# Shaping a minibinder against a nucleotidyl transferase domain protein

The target is a polymerase nucleotidyl transferase domain-containing protein from Actinomycetes: MERDTRTPSDEMLERVLRAADYRPSLPLADFASQISALAAKRGIERVRVFGSIVRGEDHFDSDIDLLVSPRPHVDLLDLALFAEEVRVMTGFPVDVVADTSDAPRVIDAAREAVGL

The starting design is a 94-residue minibinder: HHLMLEEPFDLFEAAFAGHPDAGLHRAVLRVTVNLIEDGQVDPADELAATRRHYAEVLAAYRARGGPDDPESERLLGFLKVAIDFLEAVVASRQ

A model of the two together, with the target as the first chain:
């Protein structure tokens, strides 16, 4: 039998935050300089935001979508560590996309992306 | 973006849901998917590279007597998650 790992107080807190329209754009703004410093530590030269946050459409269940400019030595684990550090700092799921591809998704993200 | 990557991702996410490092495990899987889907890495080449990295860390860990290096233990765990996922992706493409 599976256990719900969340407590009743956690469920109440989530209801309050959702009702208050708490959303990723808020902690992202509060932590912008710290996120940039984390990125630099991981060899990421620039961090941009795209997706629902840029469009003003983010809500409690939204992810933070980041378009990053990694230096050549940056690997999969560096990117994953950065994403997890931002998740821990902000409390929202983070999706990190590298800008070093011509994939349609990357091109589309770059068109709307704004600097952190 | 049909069933190929979503099914392996869901299975691995469920397997690690209660793990203390589940957040980083999830980040490893998500980044891996992004790199593959965006054409940044070939899954077979990345699997080979990750296996080499794992073997290097494991050899160093054993040479130091093992249990005194919790950072290496955590790194081996993350690399193993990436390896297992990449193996599933490679297998699904054959």
């Amino acid at each position: 039998m599976e256990r719900d790992t969340r407590t009743p107080s956690d469920e109440m807190l989530e209801r309050v935050l959702r009702a208050a329209d708490y959303r990723p754009s808020l902690p992202l703004a509060d932590f912008a300089s710290q996120i940039s410093a984390l990125a630099a530590k991981r060899g990421i030269e620039r961090v941009r935001v795209f997706g629902s946050i840029v469009r003003g459409e983010d809500h409690f269940d939204s992810d933070i979508d980041l378009l990053v400019s990694p230096r050549p030595h940056v690997d999969l684990l560096d990117l994953a560590l950065f994403a997890e550090e931002v998740r821990v700092m902000t409390g929202f799921p983070v999706d990190v996309v590298a800008d070093t591809s011509d994939a349609p998704r990357v091109i589309d993200a770059a068109r709307e992306a704004v600097g952190l | 973006h049909h069933l190929m990557l979503e099914e392996p991702f869901d299975l691995f996410e469920a397997a690690f849901a209660g793990h203390p490092d589940a957040g980083l495990h999830r980040a490893v899987l998500r980044v891996t998917v992004n790199l593959i889907e965006d054409g940044q890495v070939d899954p077979a080449d990345e699997l080979a590279a990750t296996r080499r990295h794992y073997a290097e860390v494991l050899a160093a860990y054993r040479a130091r007597g093992g249990p005194d290096d919790p950072e290496s233990e955590r790194l081996l765990g993350f690399l193993k998650v990436a390896i297992d996922f990449l193996e599933a992706v490679v297998a699904s493409r054959q």

The target site has a largely hydrophobic helical patch (L76, L77, L79, A80, L81), a strand running from D95 to A98, and a loop leading to R105 and V106. The binder lays helix 2 across this site, with helices 3 and 4 alongside.

All structures and binding outcomes here are a model's predictions rather than laboratory measurements. Each variant is built on and compared with the current lead, the best design so far.

## Helix 2 and its surroundings

Problem: What does D38Q, at the end of binder helix 2, do?

Solution: The variant is far less likely to bind, by the model. Binder D38 forms a salt bridge with target R105, touches A103 and V106, and hydrogen-bonds through its backbone to S101. Glutamine is neutral and longer, and with it the binder cannot be placed reliably.

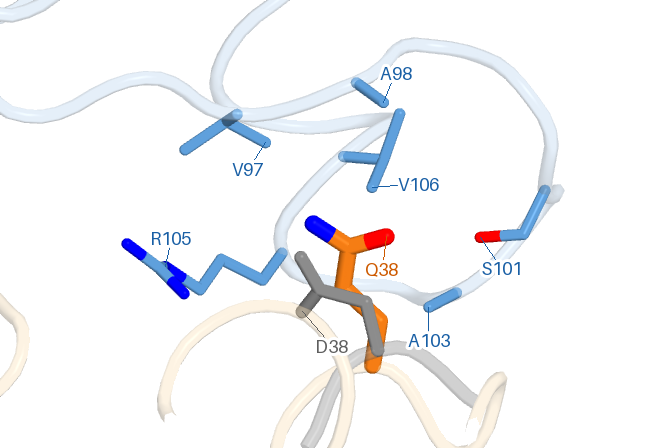
D38Q near target S101, A103, R105 and V106, with the old side chain gray, the new one orange and target residues blue. Throughout, dashed lines are the polar contacts of just the one model drawn; only those that persist from model to model count as bonds in the text.

Problem: How does D38N fare at the same position?

Solution: Predicted binding is about unchanged. Asparagine gives up the salt bridge but keeps the contacts with target S101, A103 and V106. The charge therefore seems dispensable, which points to length as glutamine's problem.

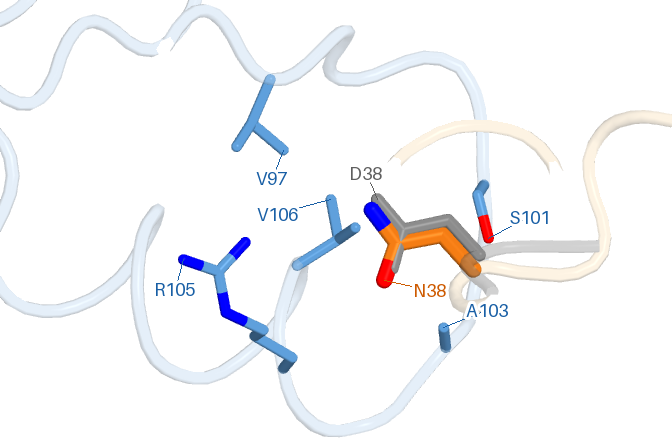
D38N beside target S101, A103, R105 and V106.

Problem: What follows from V31A, in the middle of helix 2?

Solution: By the model, binding becomes far less likely. Binder V31 nestles among target L76, L79 and A80, whereas the variant has no dependable placement. Removing two methyl groups probably leaves a gap in this hydrophobic contact.

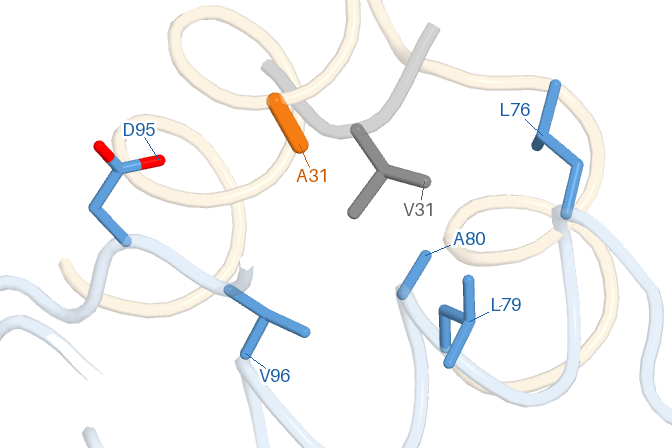
V31A laid onto the earlier design's pose, near target L76, L79 and A80.

Problem: What happens with N34H in helix 2 and Q40N in the following loop?

Solution: The model finds this variant far less likely to bind. Binder N34 hydrogen-bonds to target D95, R105 and the V96 backbone, and binder Q40 to target T100. A ring and a shorter amide may miss these partners, but the new complex is too uncertain to tell, and neither mutation is tested alone.

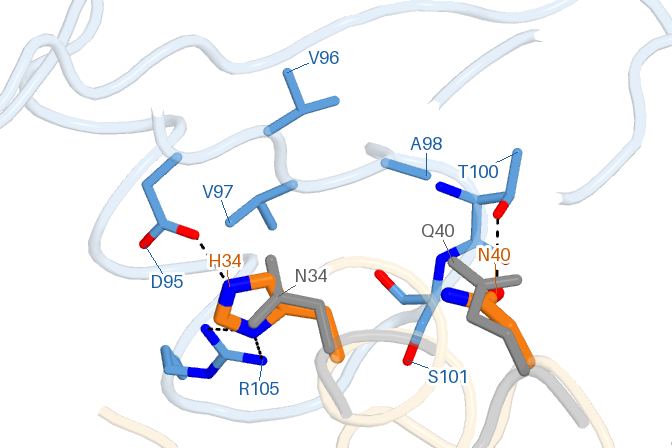
N34H and Q40N near target D95, V96, T100 and R105.

Problem: How does E46D, in helix 3, compare?

Solution: It is much less likely to bind, by the model. Both acids only graze target L76, so the contacts do not explain the drop.

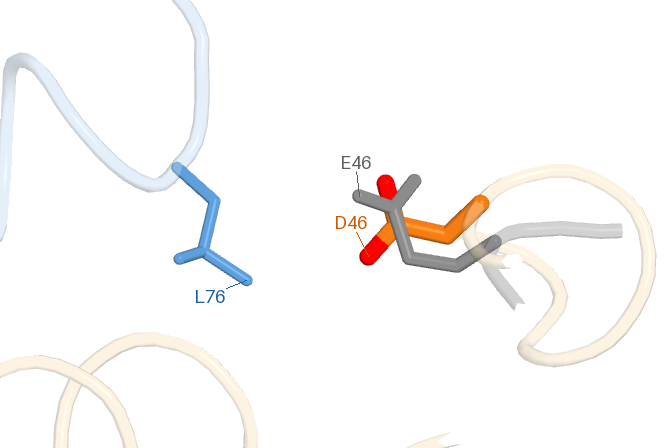
E46D beside target L76.

Problem: What does an aromatic ring do at the end of helix 2, in D38Y?

Solution: Binding is predicted to be less likely. Tyrosine lies against target F50, V97, R105 and V106, but loses the salt bridge and the S101 hydrogen bond. Binder R30 switches from target D95 to D63 and V94, suggesting that the ring shifts the helix. The starting design remains the current lead.

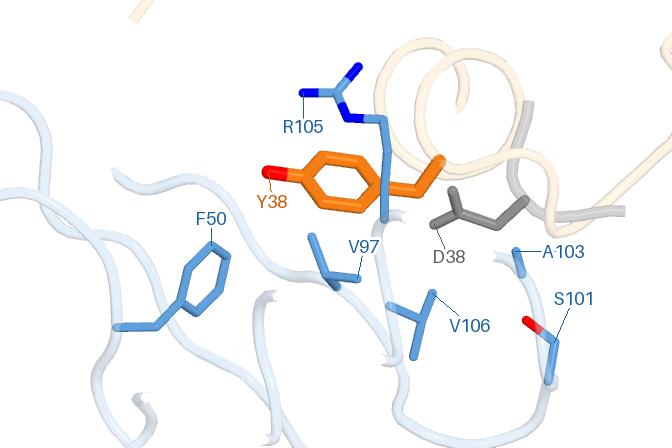
D38Y among target F50, V97, R105 and V106.

## Helix 1 and the contacts around target L76

Problem: What is the effect of P8L, in binder helix 1?

Solution: The variant is far more likely to bind, by the model, and becomes the current lead. Neither residue makes lasting contact with the target. Proline lacks the backbone NH used in helical hydrogen bonds, so leucine may steady the binder's own fold.

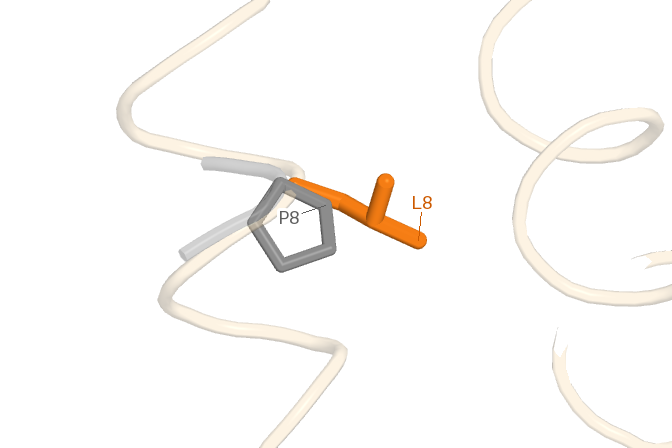
P8L, with no target residue close enough to be drawn.

Problem: What comes of shortening a helix 2 side chain with L35A?

Solution: The model rates binding about equally likely, and L35 stays. Alanine still touches target L76, while binder E46 gains contact with that leucine and T32 loses it. Bulk at position 35 appears optional.

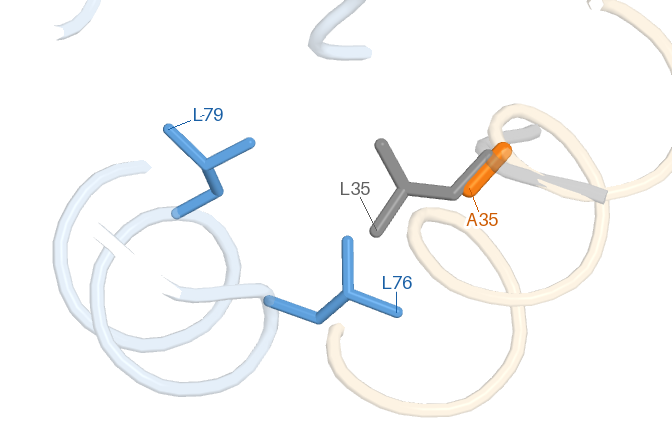
L35A near target L76 and L79.

Problem: How does T32I, one turn earlier, fare?

Solution: Predicted binding becomes far less likely. Isoleucine is more hydrophobic than threonine, yet it hardly reaches target L76, on which T32 rests. Binder L35 also loses L76, although E46 gains it. The larger side chain may upset the local fit.

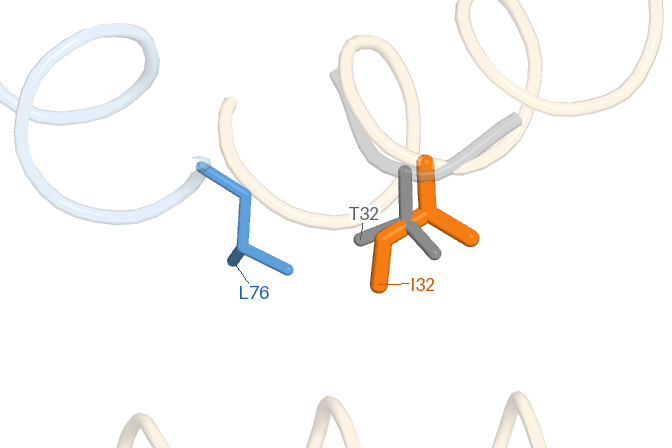
T32I beside target L76.

Problem: What if F16T in helix 1 is combined with D38N?

Solution: This variant is more likely to bind, by the model, and both mutations join P8L in the current lead. Position 16 has no persistent target contact, and N38 again keeps everything but the salt bridge. Binder V28 and E46 gain target L76 and binder F78 gains L81, while binder L24 leaves A80. The earlier neutral result for D38N hints at a role for F16T, but no variant isolates it.

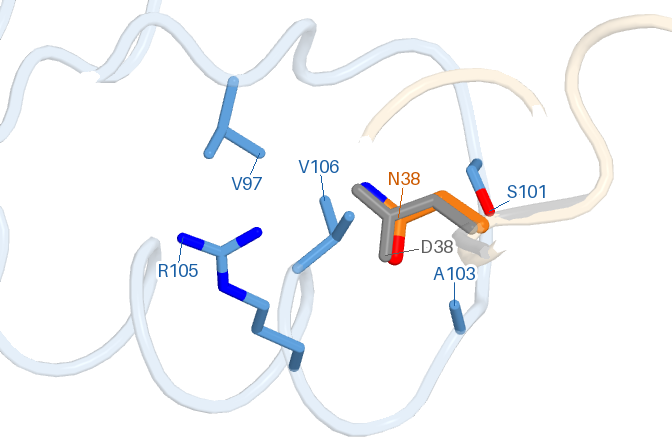
D38N near target S101, A103, R105 and V106.

Problem: What do V28L in helix 2 and E46D in helix 3 do together?

Solution: They make binding less likely, by the model. Binder L28 keeps valine's contacts with target L76 and A80, but the shorter D46 only brushes L76, and binder T32 loses it. E46D is a plausible cause given its result alone, though V28L may contribute.

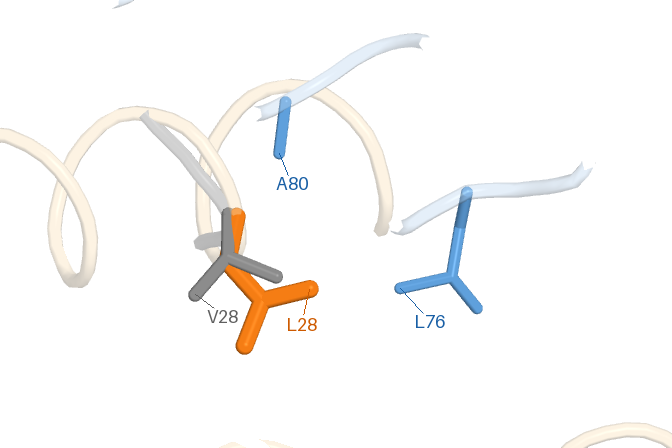
V28L against target L76 and A80.

## The target's helical patch and neighbouring strand

Problem: What does adding a hydroxyl in binder helix 4, with F78Y, change?

Solution: The predicted likelihood of binding holds about level, and the current lead stands. Phenylalanine touches target L77 and L81, while tyrosine touches only L77 and gains no hydrogen bond to the target.

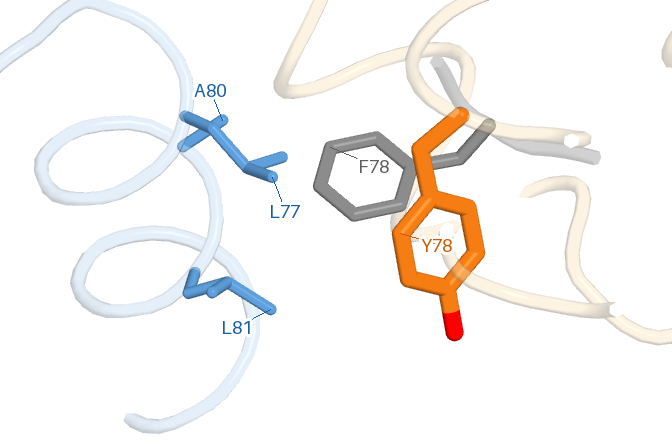
F78Y near target L77, A80 and L81.

Problem: How about V31L in helix 2 with F78I in helix 4?

Solution: By the model, this variant is far less likely to bind. Binder L31 keeps target L79 and A80 but trades L76 for V96, and I78 retains only L77. Binder V28, T32 and E46 all lose L76 too. The longer leucine may push helix 2 out of place, though the two mutations cannot be separated.

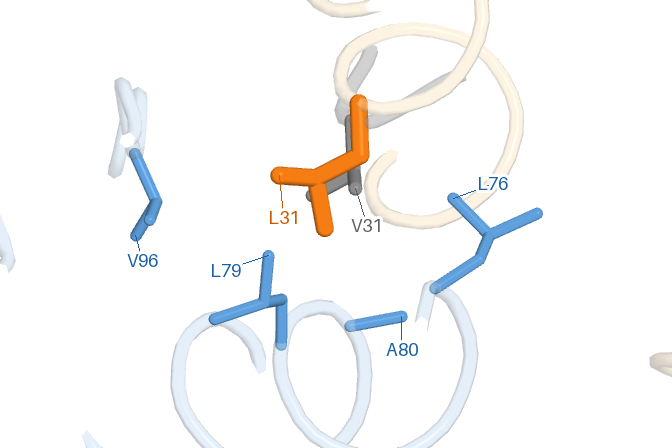
V31L among target L76, L79, A80 and V96.

Problem: What results from V28I in helix 2 plus Q40W in the loop?

Solution: Binding is much less likely in the prediction. Binder I28 exchanges target L76 for L77. Tryptophan spreads over target P70, L79, A98 and T100 and keeps a hydrogen bond to T100, but lacks the one Q40 now makes to the A98 backbone. Either loss could outweigh the added contact.

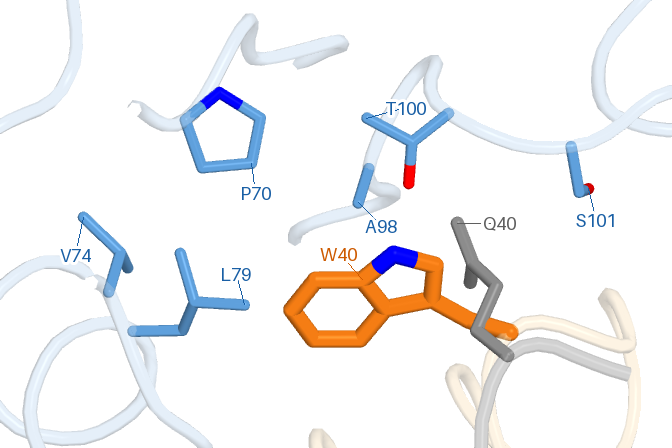
Q40W near target P70, L79, A98 and T100.

Problem: What happens when helix 3 becomes more hydrophobic through E46L and H53F?

Solution: The model judges binding far less likely. Binder F53 touches target L77 as histidine does, but position 46 loses target L76, as do V28, T32 and L35. One or both polar residues may help hold the helices in position.

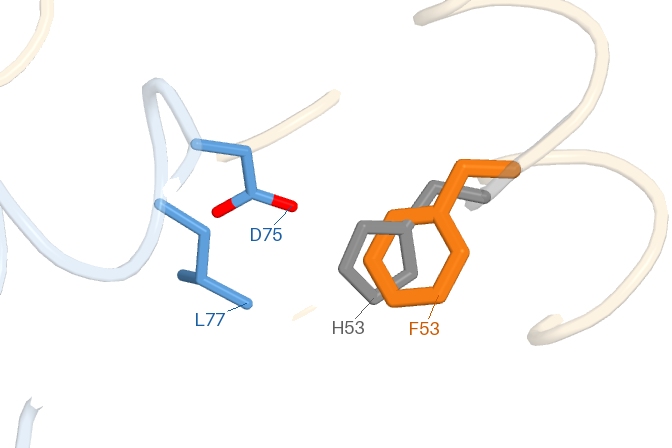
H53F beside target D75 and L77.

Problem: What does removing the helix 4 ring, with F78A, do?

Solution: The variant is more likely to bind, by the model, and becomes the current lead. Alanine scarcely reaches target L77 and no longer meets L81. However, binder H53 gains a hydrogen bond to target D75, binder L75 reaches L81, and binder L24 regains A80. The smaller residue probably lets its neighbours settle closer.

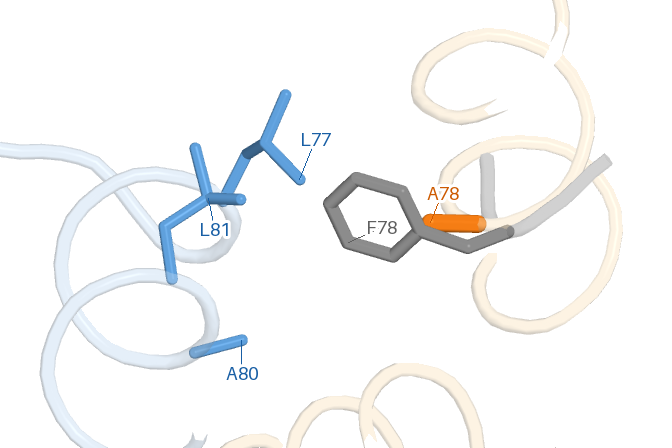
F78A near target L77, A80 and L81.

Problem: How does exchanging basic residues in helix 2, with R30K, turn out?

Solution: Binding is about as likely as before, by the model, so R30 stays. Lysine touches target D95 just as arginine does. Its positive charge comes near target R105, at no evident net cost.

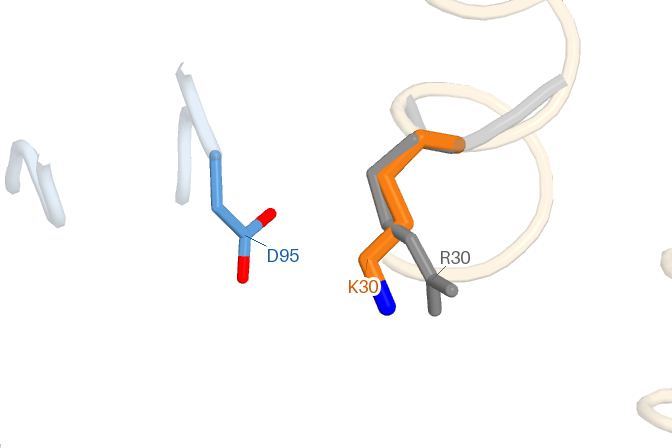
R30K beside target D95.

## The whole interface

The best design carries P8L, F16T, D38N and F78A: HHLMLEELFDLFEAATAGHPDAGLHRAVLRVTVNLIENGQVDPADELAATRRHYAEVLAAYRARGGPDDPESERLLGALKVAIDFLEAVVASRQ

By the model, it is far more likely to bind than the starting design, and its interface is predicted with confidence.

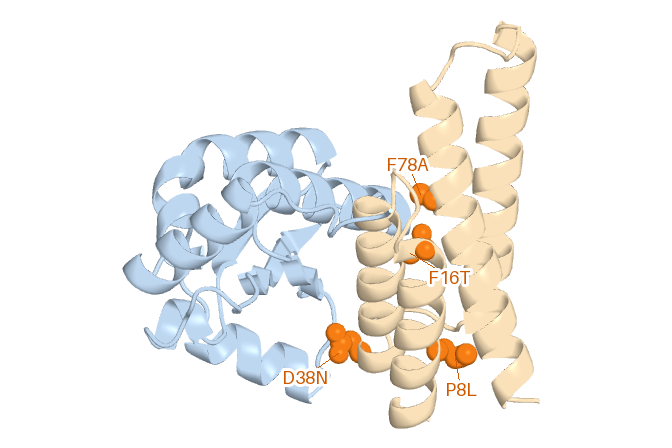
The final complex, with the target pale blue, the binder pale orange and side chains that differ from the start as orange spheres.

The predictions favor a close fit around target L76 and A80. That means valine at binder position 31, flanked by V28 and T32, with glutamate at 46. Position 35 accepts leucine or alanine. Near target L77, a small residue at binder position 78 is favored, with H53 and L75 making contacts nearby.

Along the target's strand and loop, the predictions favor keeping the hydrogen-bonding amides of binder N34 and Q40, with a short aspartate or asparagine at 38 and either arginine or lysine at 30. Away from the interface, they prefer leucine to proline at 8. They argue against shrinking V31, shortening E46, enlarging position 32 or 38, and assuming that more hydrophobic bulk gives a better fit.